Side-chain requirements of a nanobody against a Marinimicrobia ABM domain-containing protein

The target, an ABM domain-containing protein from a Marinimicrobia bacterium, is represented by this sequence: MSCIVIADFFVKPGGSEEFMEWANNDIFPGTRDYEGNVSIEAYVNQDDENQITFYEEWESRKHHEVYLEFRGTDGTMDYIEKMSENPPNIRYFDK

The starting binder is a nanobody of 118 residues: QVQLVEYGGGSVQAGGYLRLSCVASGSSISGYVMGWYRQAPGKERELVASIYLSVFTWYADSVKGRFTISRDNAKNTVYLQMNSLKPEDTAVYYCAAQRNQLSPIAYWGQGTQVTVSS

Structure prediction before any mutation:
Amino acid sequence: MSCIVIADFFVKPGGSEEFMEWANNDIFPGTRDYEGNVSIEAYVNQDDENQITFYEEWESRKHHEVYLEFRGTDGTMDYIEKMSENPPNIRYFDK
Amino acid sequence: QVQLVEYGGGSVQAGGYLRLSCVASGSSISGYVMGWYRQAPGKERELVASIYLSVFTWYADSVKGRFTISRDNAKNTVYLQMNSLKPEDTAVYYCAAQRNQLSPIAYWGQGTQVTVSS
């Protein structure tokens, strides 16, 4: 049974364009090739340009958790922390 | 049900260090976002650091580069290594567990006092 993942990011003012370009160009190709990823896309909140949401589908929550551990080894989490005003929020849903 | 108990608080001189630990009992904390909060006299409780899984960490700007959060799920324990302490770090430090960063805190520890003298 697949899993929907919603990750909300709270980017520092002025950083959202850079964050979106980084996600789409530098991160998402690797994410889409990772075991268990079905899809990932990023969206800017129309009511707050500093809020960006990744809408993801994975084969399971465990696949996503393993993927996050990998991203902890390659500097991705350090970049997110640098760019963020507040910690990201991650939620898991049944599809 | 989870109970959280903080250890390692105390008094130190500015520039010193402390290591806090938060020992959980009742159930595993492996699925929780674990956080350290602090509350100075007359101020609101604030998030200092959080960790999800073993690698997804976040730090308040005021502590970046000085504090490190970590966890050991086998010991059901979360740590806060506090280096280069400043008088402004004086507060009661609380361990907390929640399902995600925007969920209400599910469990709080009772707190441990950290006092940093100049």
């Amino acid at each position: 049974m697949s899993c929907i993942v919603i990750a909300d990011f709270f980017v520092k003012p002025g950083g959202s364009e850079e964050f979106m370009e980084w996600a789409n160009n530098d991160i998402f190709p690797g994410t889409r090739d990772y075991e268990g990823n079905v899809s990932i896309e990023a969206y800017v909140n129309q009511d707050d340009e500093n809020q960006i949401t990744f809408y993801e589908e994975w084969e399971s929550r465990k696949h996503h958790e393993v993927y996050l551990e990998f991203r902890g080894t390659d500097g991705t989490m350090d970049y997110i922390e640098k760019m963020s005003e507040n910690p990201p929020n991650i939620r898991y849903f049944d599809k | 049900q989870v109970q959280l108990v903080e250890y390692g608080g105390g008094s130190v001189q500015a520039g010193g260090y402390l290591r806090l630990s938060c020992v959980a009992s009742g159930s595993s904390i492996s699925g929780y976002v674990m956080g350290w909060y602090r509350q100075a006299p007359g101020k609101e409780r604030e998030l200092v650091a959080s960790i999800y899984l073993s690698v997804f960490t976040w730090y308040a700007d005021s502590v970046k580069g000085r504090f490190t959060i970590s966890r050991d799920n086998a010991k059901n324990t979360v740590y806060l290594q506090m280096n280069s302490l400043k008088p402004e770090d004086t507060a009661v430090y609380y361990c907390a567990a929640q399902r995600n960063q925007l969920s209400p805190i599910a469990y709080w520890g009772q707190g441990t006092q950290v006092t940093v003298s100049s």

The site combines the target's helical residues from Arg61 to Lys82, loop residues Lys12 and Ser84 to Pro88, and strand residues Phe10 and Asn89 to Tyr92. The nanobody initially engages it mostly through CDR2, while CDR3 gathers around target Asn89. Numbering runs sequentially along each chain and follows no antibody scheme. All structures and binding effects here are model predictions, which experiments might not reproduce. Each variant is made from and compared with the running best, at first the starting design.

Y59D, in CDR2, leaves predicted binding about the same and is not kept. The hydrogen bond from this position to target Glu81 uses the binder's backbone, so it survives. Aspartate brings a negative charge near that glutamate, while binder Lys64 gains a salt bridge to it, and the two effects may offset each other.

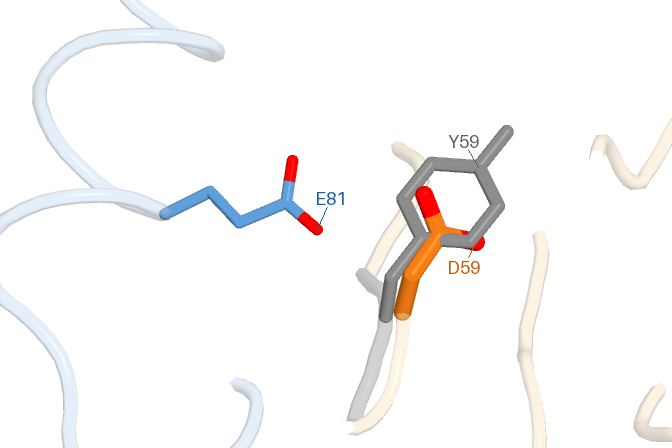
Y59D beside target Glu81, with the old side chain in gray, the new one in orange and the target in blue. Throughout, dashed lines are the polar contacts of just the one model drawn; the discussion ignores those that don't recur across predictions.

With Y52G, also in CDR2, predicted binding is much weaker. The tyrosine hydrogen-bonds to target Arg61, Glu65 and Tyr92, linking helix and strand. Glycine has no side chain to do this, and the variant cannot be placed on the target with confidence.

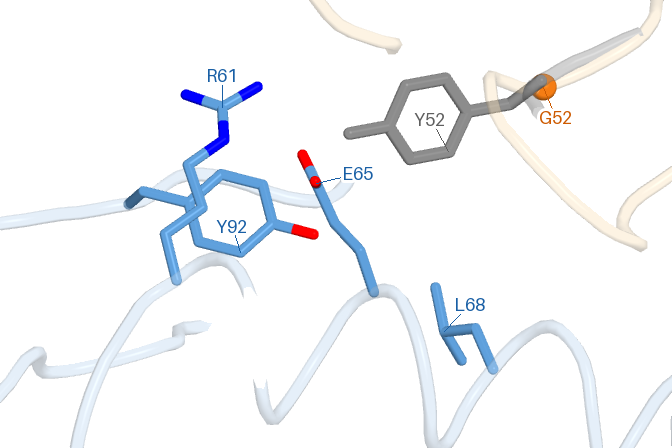
Y52G laid onto the earlier design's pose, with target Arg61, Glu65, Leu68 and Tyr92.

The CDR2 edit W58M ranks far worse. Binder Trp58 rests against Asn86 and Pro87 in the target loop, and a broad aromatic face is a good partner for a proline ring. Flexible methionine probably cannot supply that surface, although there is no reliable structure of the variant to confirm it.

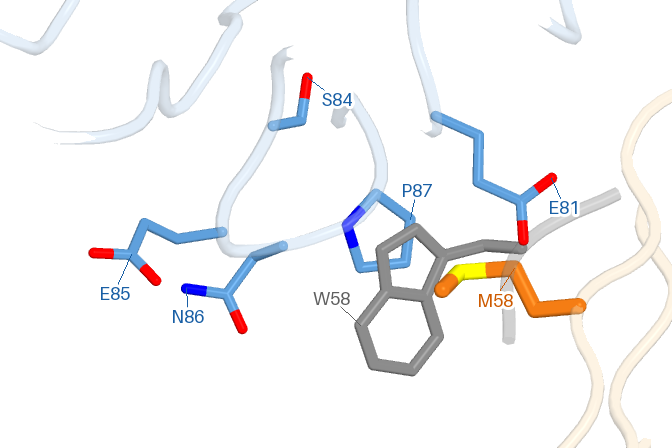
W58M with target Glu81 and the loop from Ser84 to Pro87.

Y52V greatly weakens predicted binding. Valine retains some hydrophobic bulk but lacks the reach and the hydroxyl with which tyrosine engages its three polar partners on the target. The binding arrangement becomes uncertain, which suggests that a small nonpolar group is not enough here.

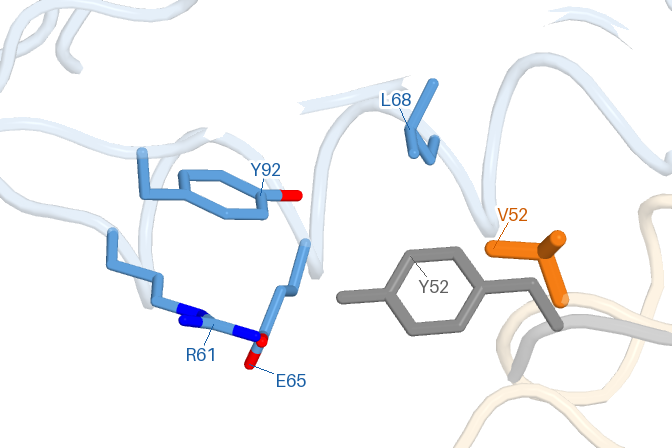
Y52V superimposed on the earlier design's pose, with target Arg61, Glu65, Leu68 and Tyr92.

S50D, in CDR2, ranks worse than the running best. The serine has no consistent contact with the target, and the variant yields no dependable geometry, so contacts do not explain the result. One possibility is that a carboxylate is costly to accommodate so near the interface.

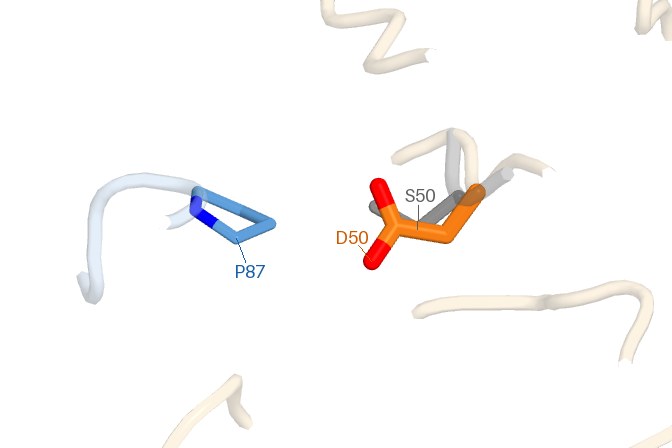
S50D and target Pro87.

Predicted binding is also weaker with L53G. This CDR2 leucine lies against Glu65 and Leu68 on a target helix. Glycine removes the nonpolar side chain and allows more backbone freedom. Either could contribute, but the variant's placement is too uncertain to tell.

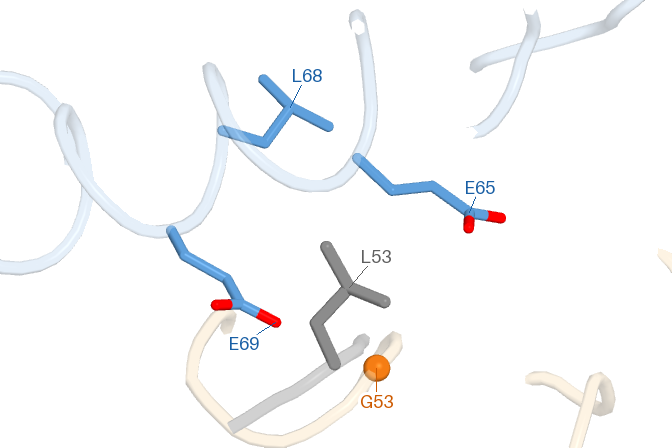
L53G with target Glu65, Leu68 and Glu69.

W58H ranks worse, so the starting design remains the running best. Histidine offers the target's Asn86 and Pro87 a smaller, more polar ring than tryptophan, and no trustworthy complex emerges. The penalty is milder than with methionine, consistent with a preference for a flat ring, ideally a large one.

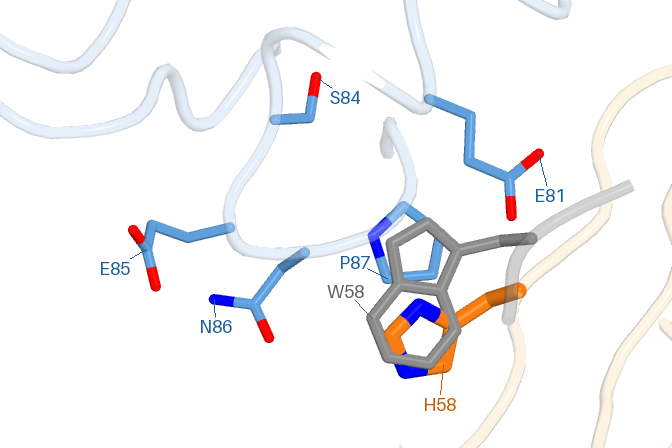
W58H with target Glu81 and Ser84 to Pro87.

In CDR3, Q101Y makes no appreciable difference to the ranking and is set aside. Tyrosine preserves glutamine's contacts with target Pro87 and Asn89, including the backbone hydrogen bond to the latter. Contact with target Pro88 disappears, as does the backbone bond from binder Ser54 to target Glu69, at no evident net cost.

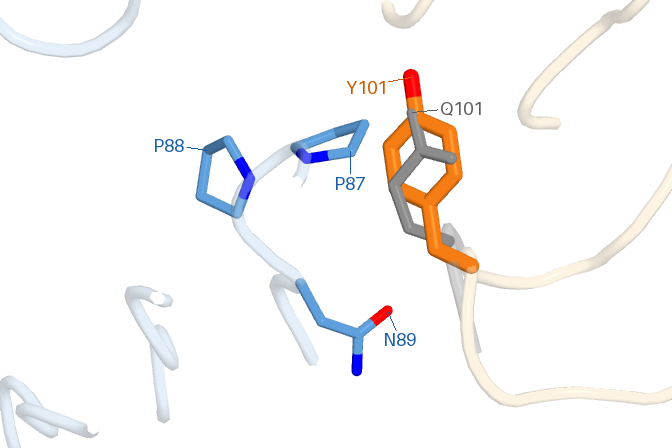
Q101Y with target Pro87, Pro88 and Asn89.

The modelled interface improves with the CDR2 edit F56M, and this variant becomes the running best. Phenylalanine sits against a hydrophobic patch formed by target Met77, Pro88 and Ile90. Methionine retains Met77 and Ile90 but leaves Pro88, and binder Ser54 loses its backbone bond to target Glu69. These losses alone do not explain a gain, but a flexible nonpolar chain may fit the patch more comfortably than a rigid ring.

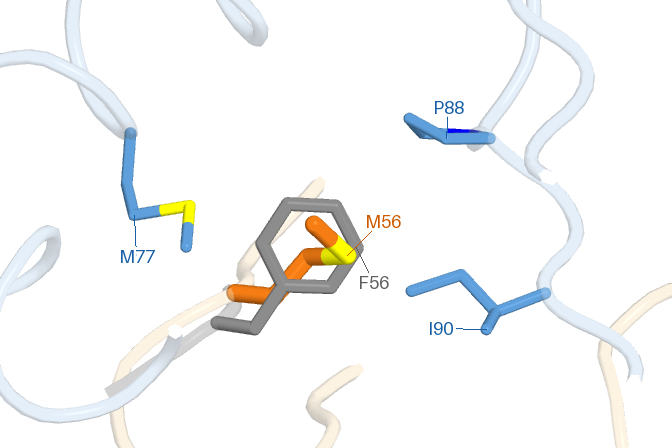
F56M with target Met77, Pro88 and Ile90.

On this background, Y52I makes the modelled interface deteriorate sharply. In the running best, binder Tyr52 now lies against target Leu68 and Ile90, whereas isoleucine reaches only Ile90. Taken with glycine and valine, the result suggests that the position needs tyrosine's length, ring or hydroxyl, though these variants do not separate the three.

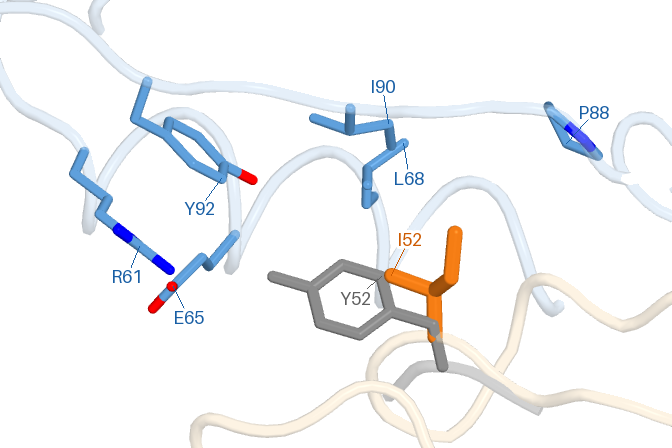
Y52I among target Arg61, Glu65, Leu68, Pro88, Ile90 and Tyr92.

N100T, in CDR3, gives stronger predicted binding and is carried forward alongside F56M. Asparagine simply rests against target Asn89, while threonine forms a hydrogen bond with it. The short, branched side chain plausibly holds its hydroxyl in a good position for the target's amide. Binder Lys64 also comes into contact with target Glu81.

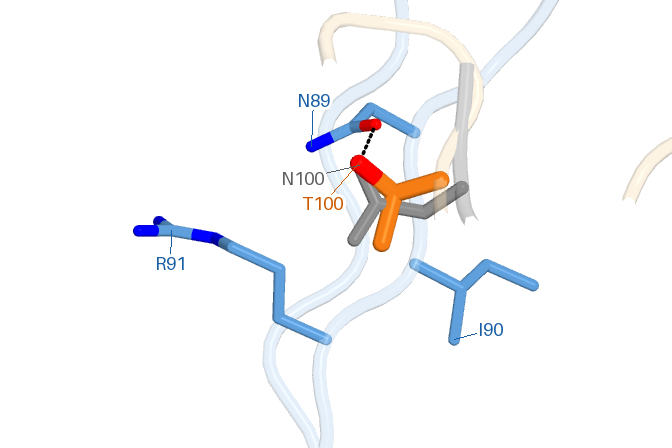
N100T with target Asn89, Ile90 and Arg91.

Y59R ranks far better, making F56M/Y59R/N100T the running best. Arginine keeps the backbone hydrogen bond to target Glu81 and replaces tyrosine's packing against it with a salt bridge. Its neighbours engage more fully too: binder Met56 reaches target Pro88, and binder Trp58 adds contact with target Glu85 and a hydrogen bond to the backbone of target Ser84. Charge pairing and this closer fit probably both contribute. Since aspartate was tolerated in the starting design, a positive charge here seems an advantage without being a requirement.

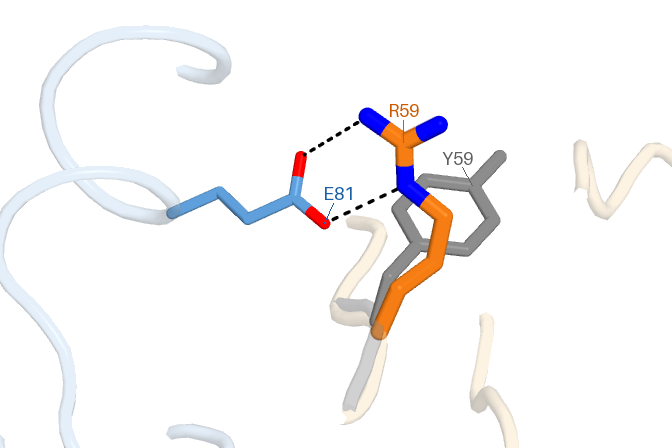
Y59R and target Glu81.

Predicted binding is essentially unchanged by T57I, which is not adopted. Threonine and isoleucine both only graze target Glu81. Although this CDR2 position lies between two closely engaged residues, the added hydrophobic surface apparently finds little to cover.

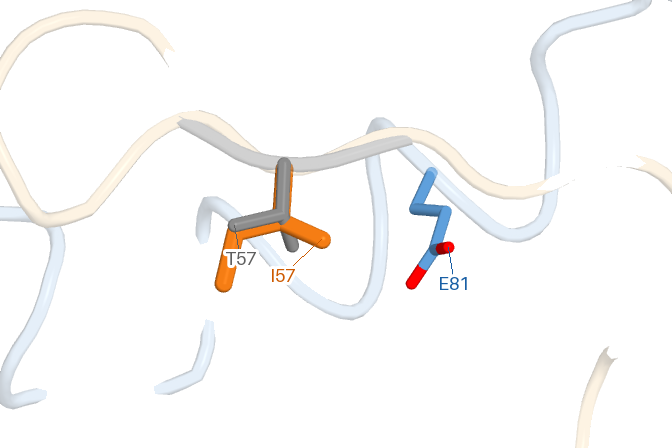
T57I and target Glu81.

G31D, in CDR1, ranks level with the running best and is not retained. Neither glycine nor aspartate makes a lasting contact with the target, so the new charge presumably stays in solvent.

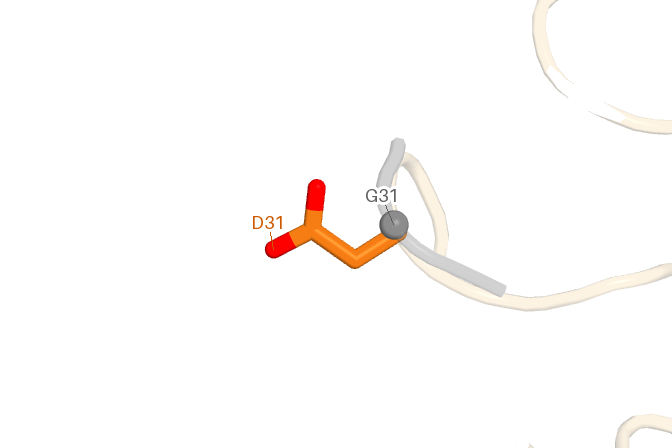
G31D, with no target residue near enough to be drawn.

The CDR3 edit L102F makes predicted binding much weaker. Phenylalanine still touches target Phe10 and Asn89, but the backbone hydrogen bond that leucine makes to Asn89 is gone. Farther away, binder Tyr52 loses target Leu68 and its bond to target Tyr92, and binder Trp58 loses its bond to target Ser84. The larger ring may push CDR3 off the strand and shift CDR2 with it.

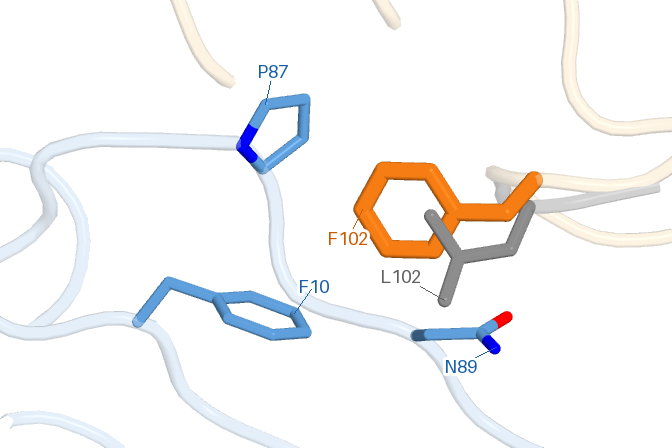
L102F with target Phe10, Pro87 and Asn89.

With M56D, the modelled interface deteriorates severely. Of methionine's partners on the target, Met77, Pro88 and Ile90, aspartate keeps only Met77. Binder Tyr52 parts from target Ile90 and Tyr92, and binder Trp58 from the target's Ser84 backbone. New packing of binder Trp58 and Arg59 against target Glu81 does not compensate. A short, charged group probably fills this nonpolar patch poorly and pays to shed its water.

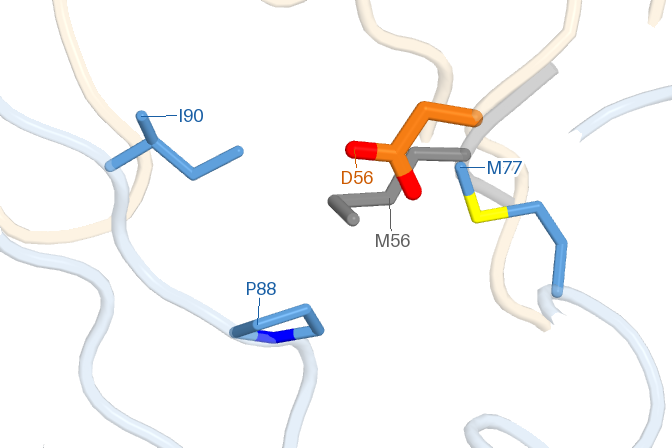
M56D with target Met77, Pro88 and Ile90.

S50L ranks far worse. Leucine makes full contact with target Pro87, which serine only brushes, and binder Leu53 gains target Glu69. However, binder Tyr52 gives up target Arg61, Leu68 and Ile90, instead lying against target Pro88 and bonding to its backbone. The extra bulk appears to displace the tyrosine. As aspartate also ranks worse here, a small neutral residue seems to suit the position.

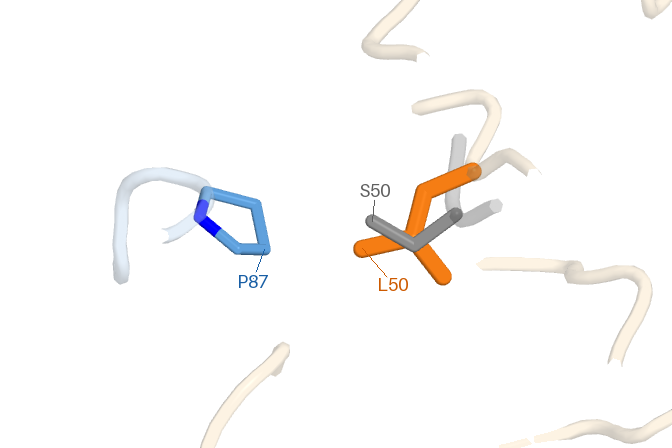
S50L and target Pro87.

Predicted binding falls steeply with Q101L. Leucine holds on to target Pro87 and the backbone bond to target Asn89, but no longer packs against the asparagine. Binder Tyr52 also loses target Leu68, and binder Trp58 loses target Ser84 and Glu85. Tyrosine, tolerated here in the starting design, kept the Asn89 packing, so that contact may matter more than glutamine itself.

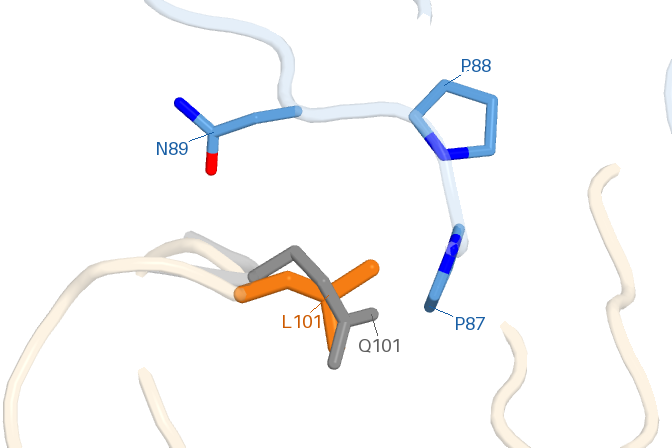
Q101L with target Pro87, Pro88 and Asn89.

G31R leaves the ranking about where it was, and the running best stands. Unlike glycine, arginine reaches the target, forming a salt bridge with its Glu65 and lying against its Arg61. Repulsion between the two arginines, together with the loss of the bond from binder Trp58 to target Ser84, may cancel the benefit of the salt bridge.

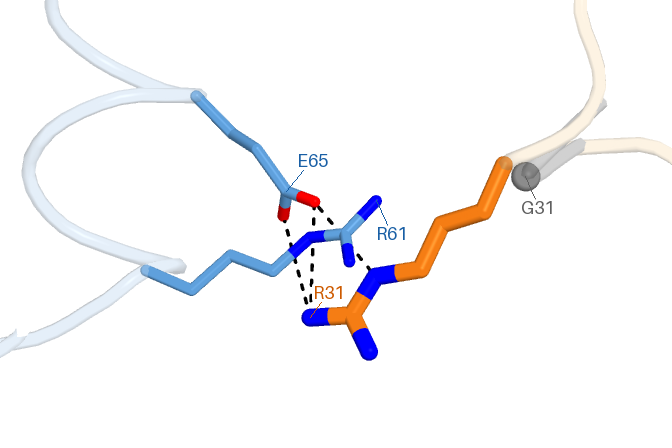
G31R with target Arg61 and Glu65.

The best design overall is F56M/Y59R/N100T, which ranks far better than the start and has a confidently predicted interface. Its sequence is: QVQLVEYGGGSVQAGGYLRLSCVASGSSISGYVMGWYRQAPGKERELVASIYLSVMTWRADSVKGRFTISRDNAKNTVYLQMNSLKPEDTAVYYCAAQRTQLSPIAYWGQGTQVTVSS

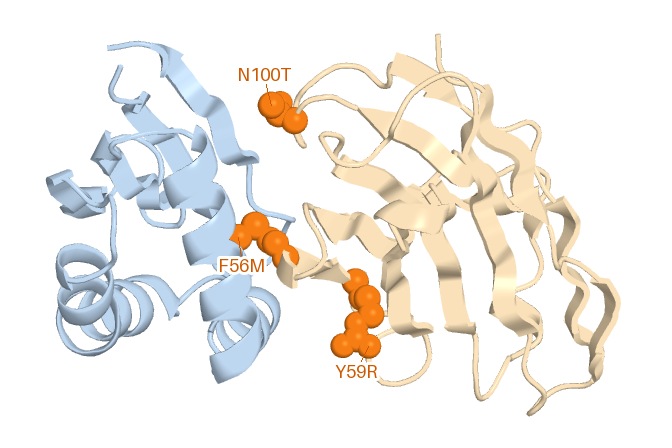
The whole final complex, with the target in pale blue, the binder in pale orange and the side chains changed by F56M/Y59R/N100T as orange spheres.

Against this target, the predictions favor an interface carried by two aromatic residues in CDR2. Binder Tyr52 bonds to target Arg61 and Tyr92 while lying against Leu68 and Ile90, and binder Trp58 covers the target loop from Ser84 to Pro87. Every replacement tried at either position ranks worse. Around them, the preferred binder residues are leucine at 53 against the helix, a flexible hydrophobic side chain at 56 for the patch around target Met77, and arginine at 59 opposite target Glu81. In CDR3, the predictions favor a close fit around target Asn89, with a threonine hydroxyl at binder position 100, glutamine or tyrosine at 101, and leucine at 102, the latter two positions bonding through their backbones.

The changes to avoid on the binder are bulk or negative charge at 50, an acid at 56, leucine at 101 and phenylalanine at 102. Positions 31 and 57 tolerate the edits tried without benefit. A new contact is not sufficient in itself: the predictions favor those that match the local chemistry of the target and leave binder Tyr52 and Trp58 in place.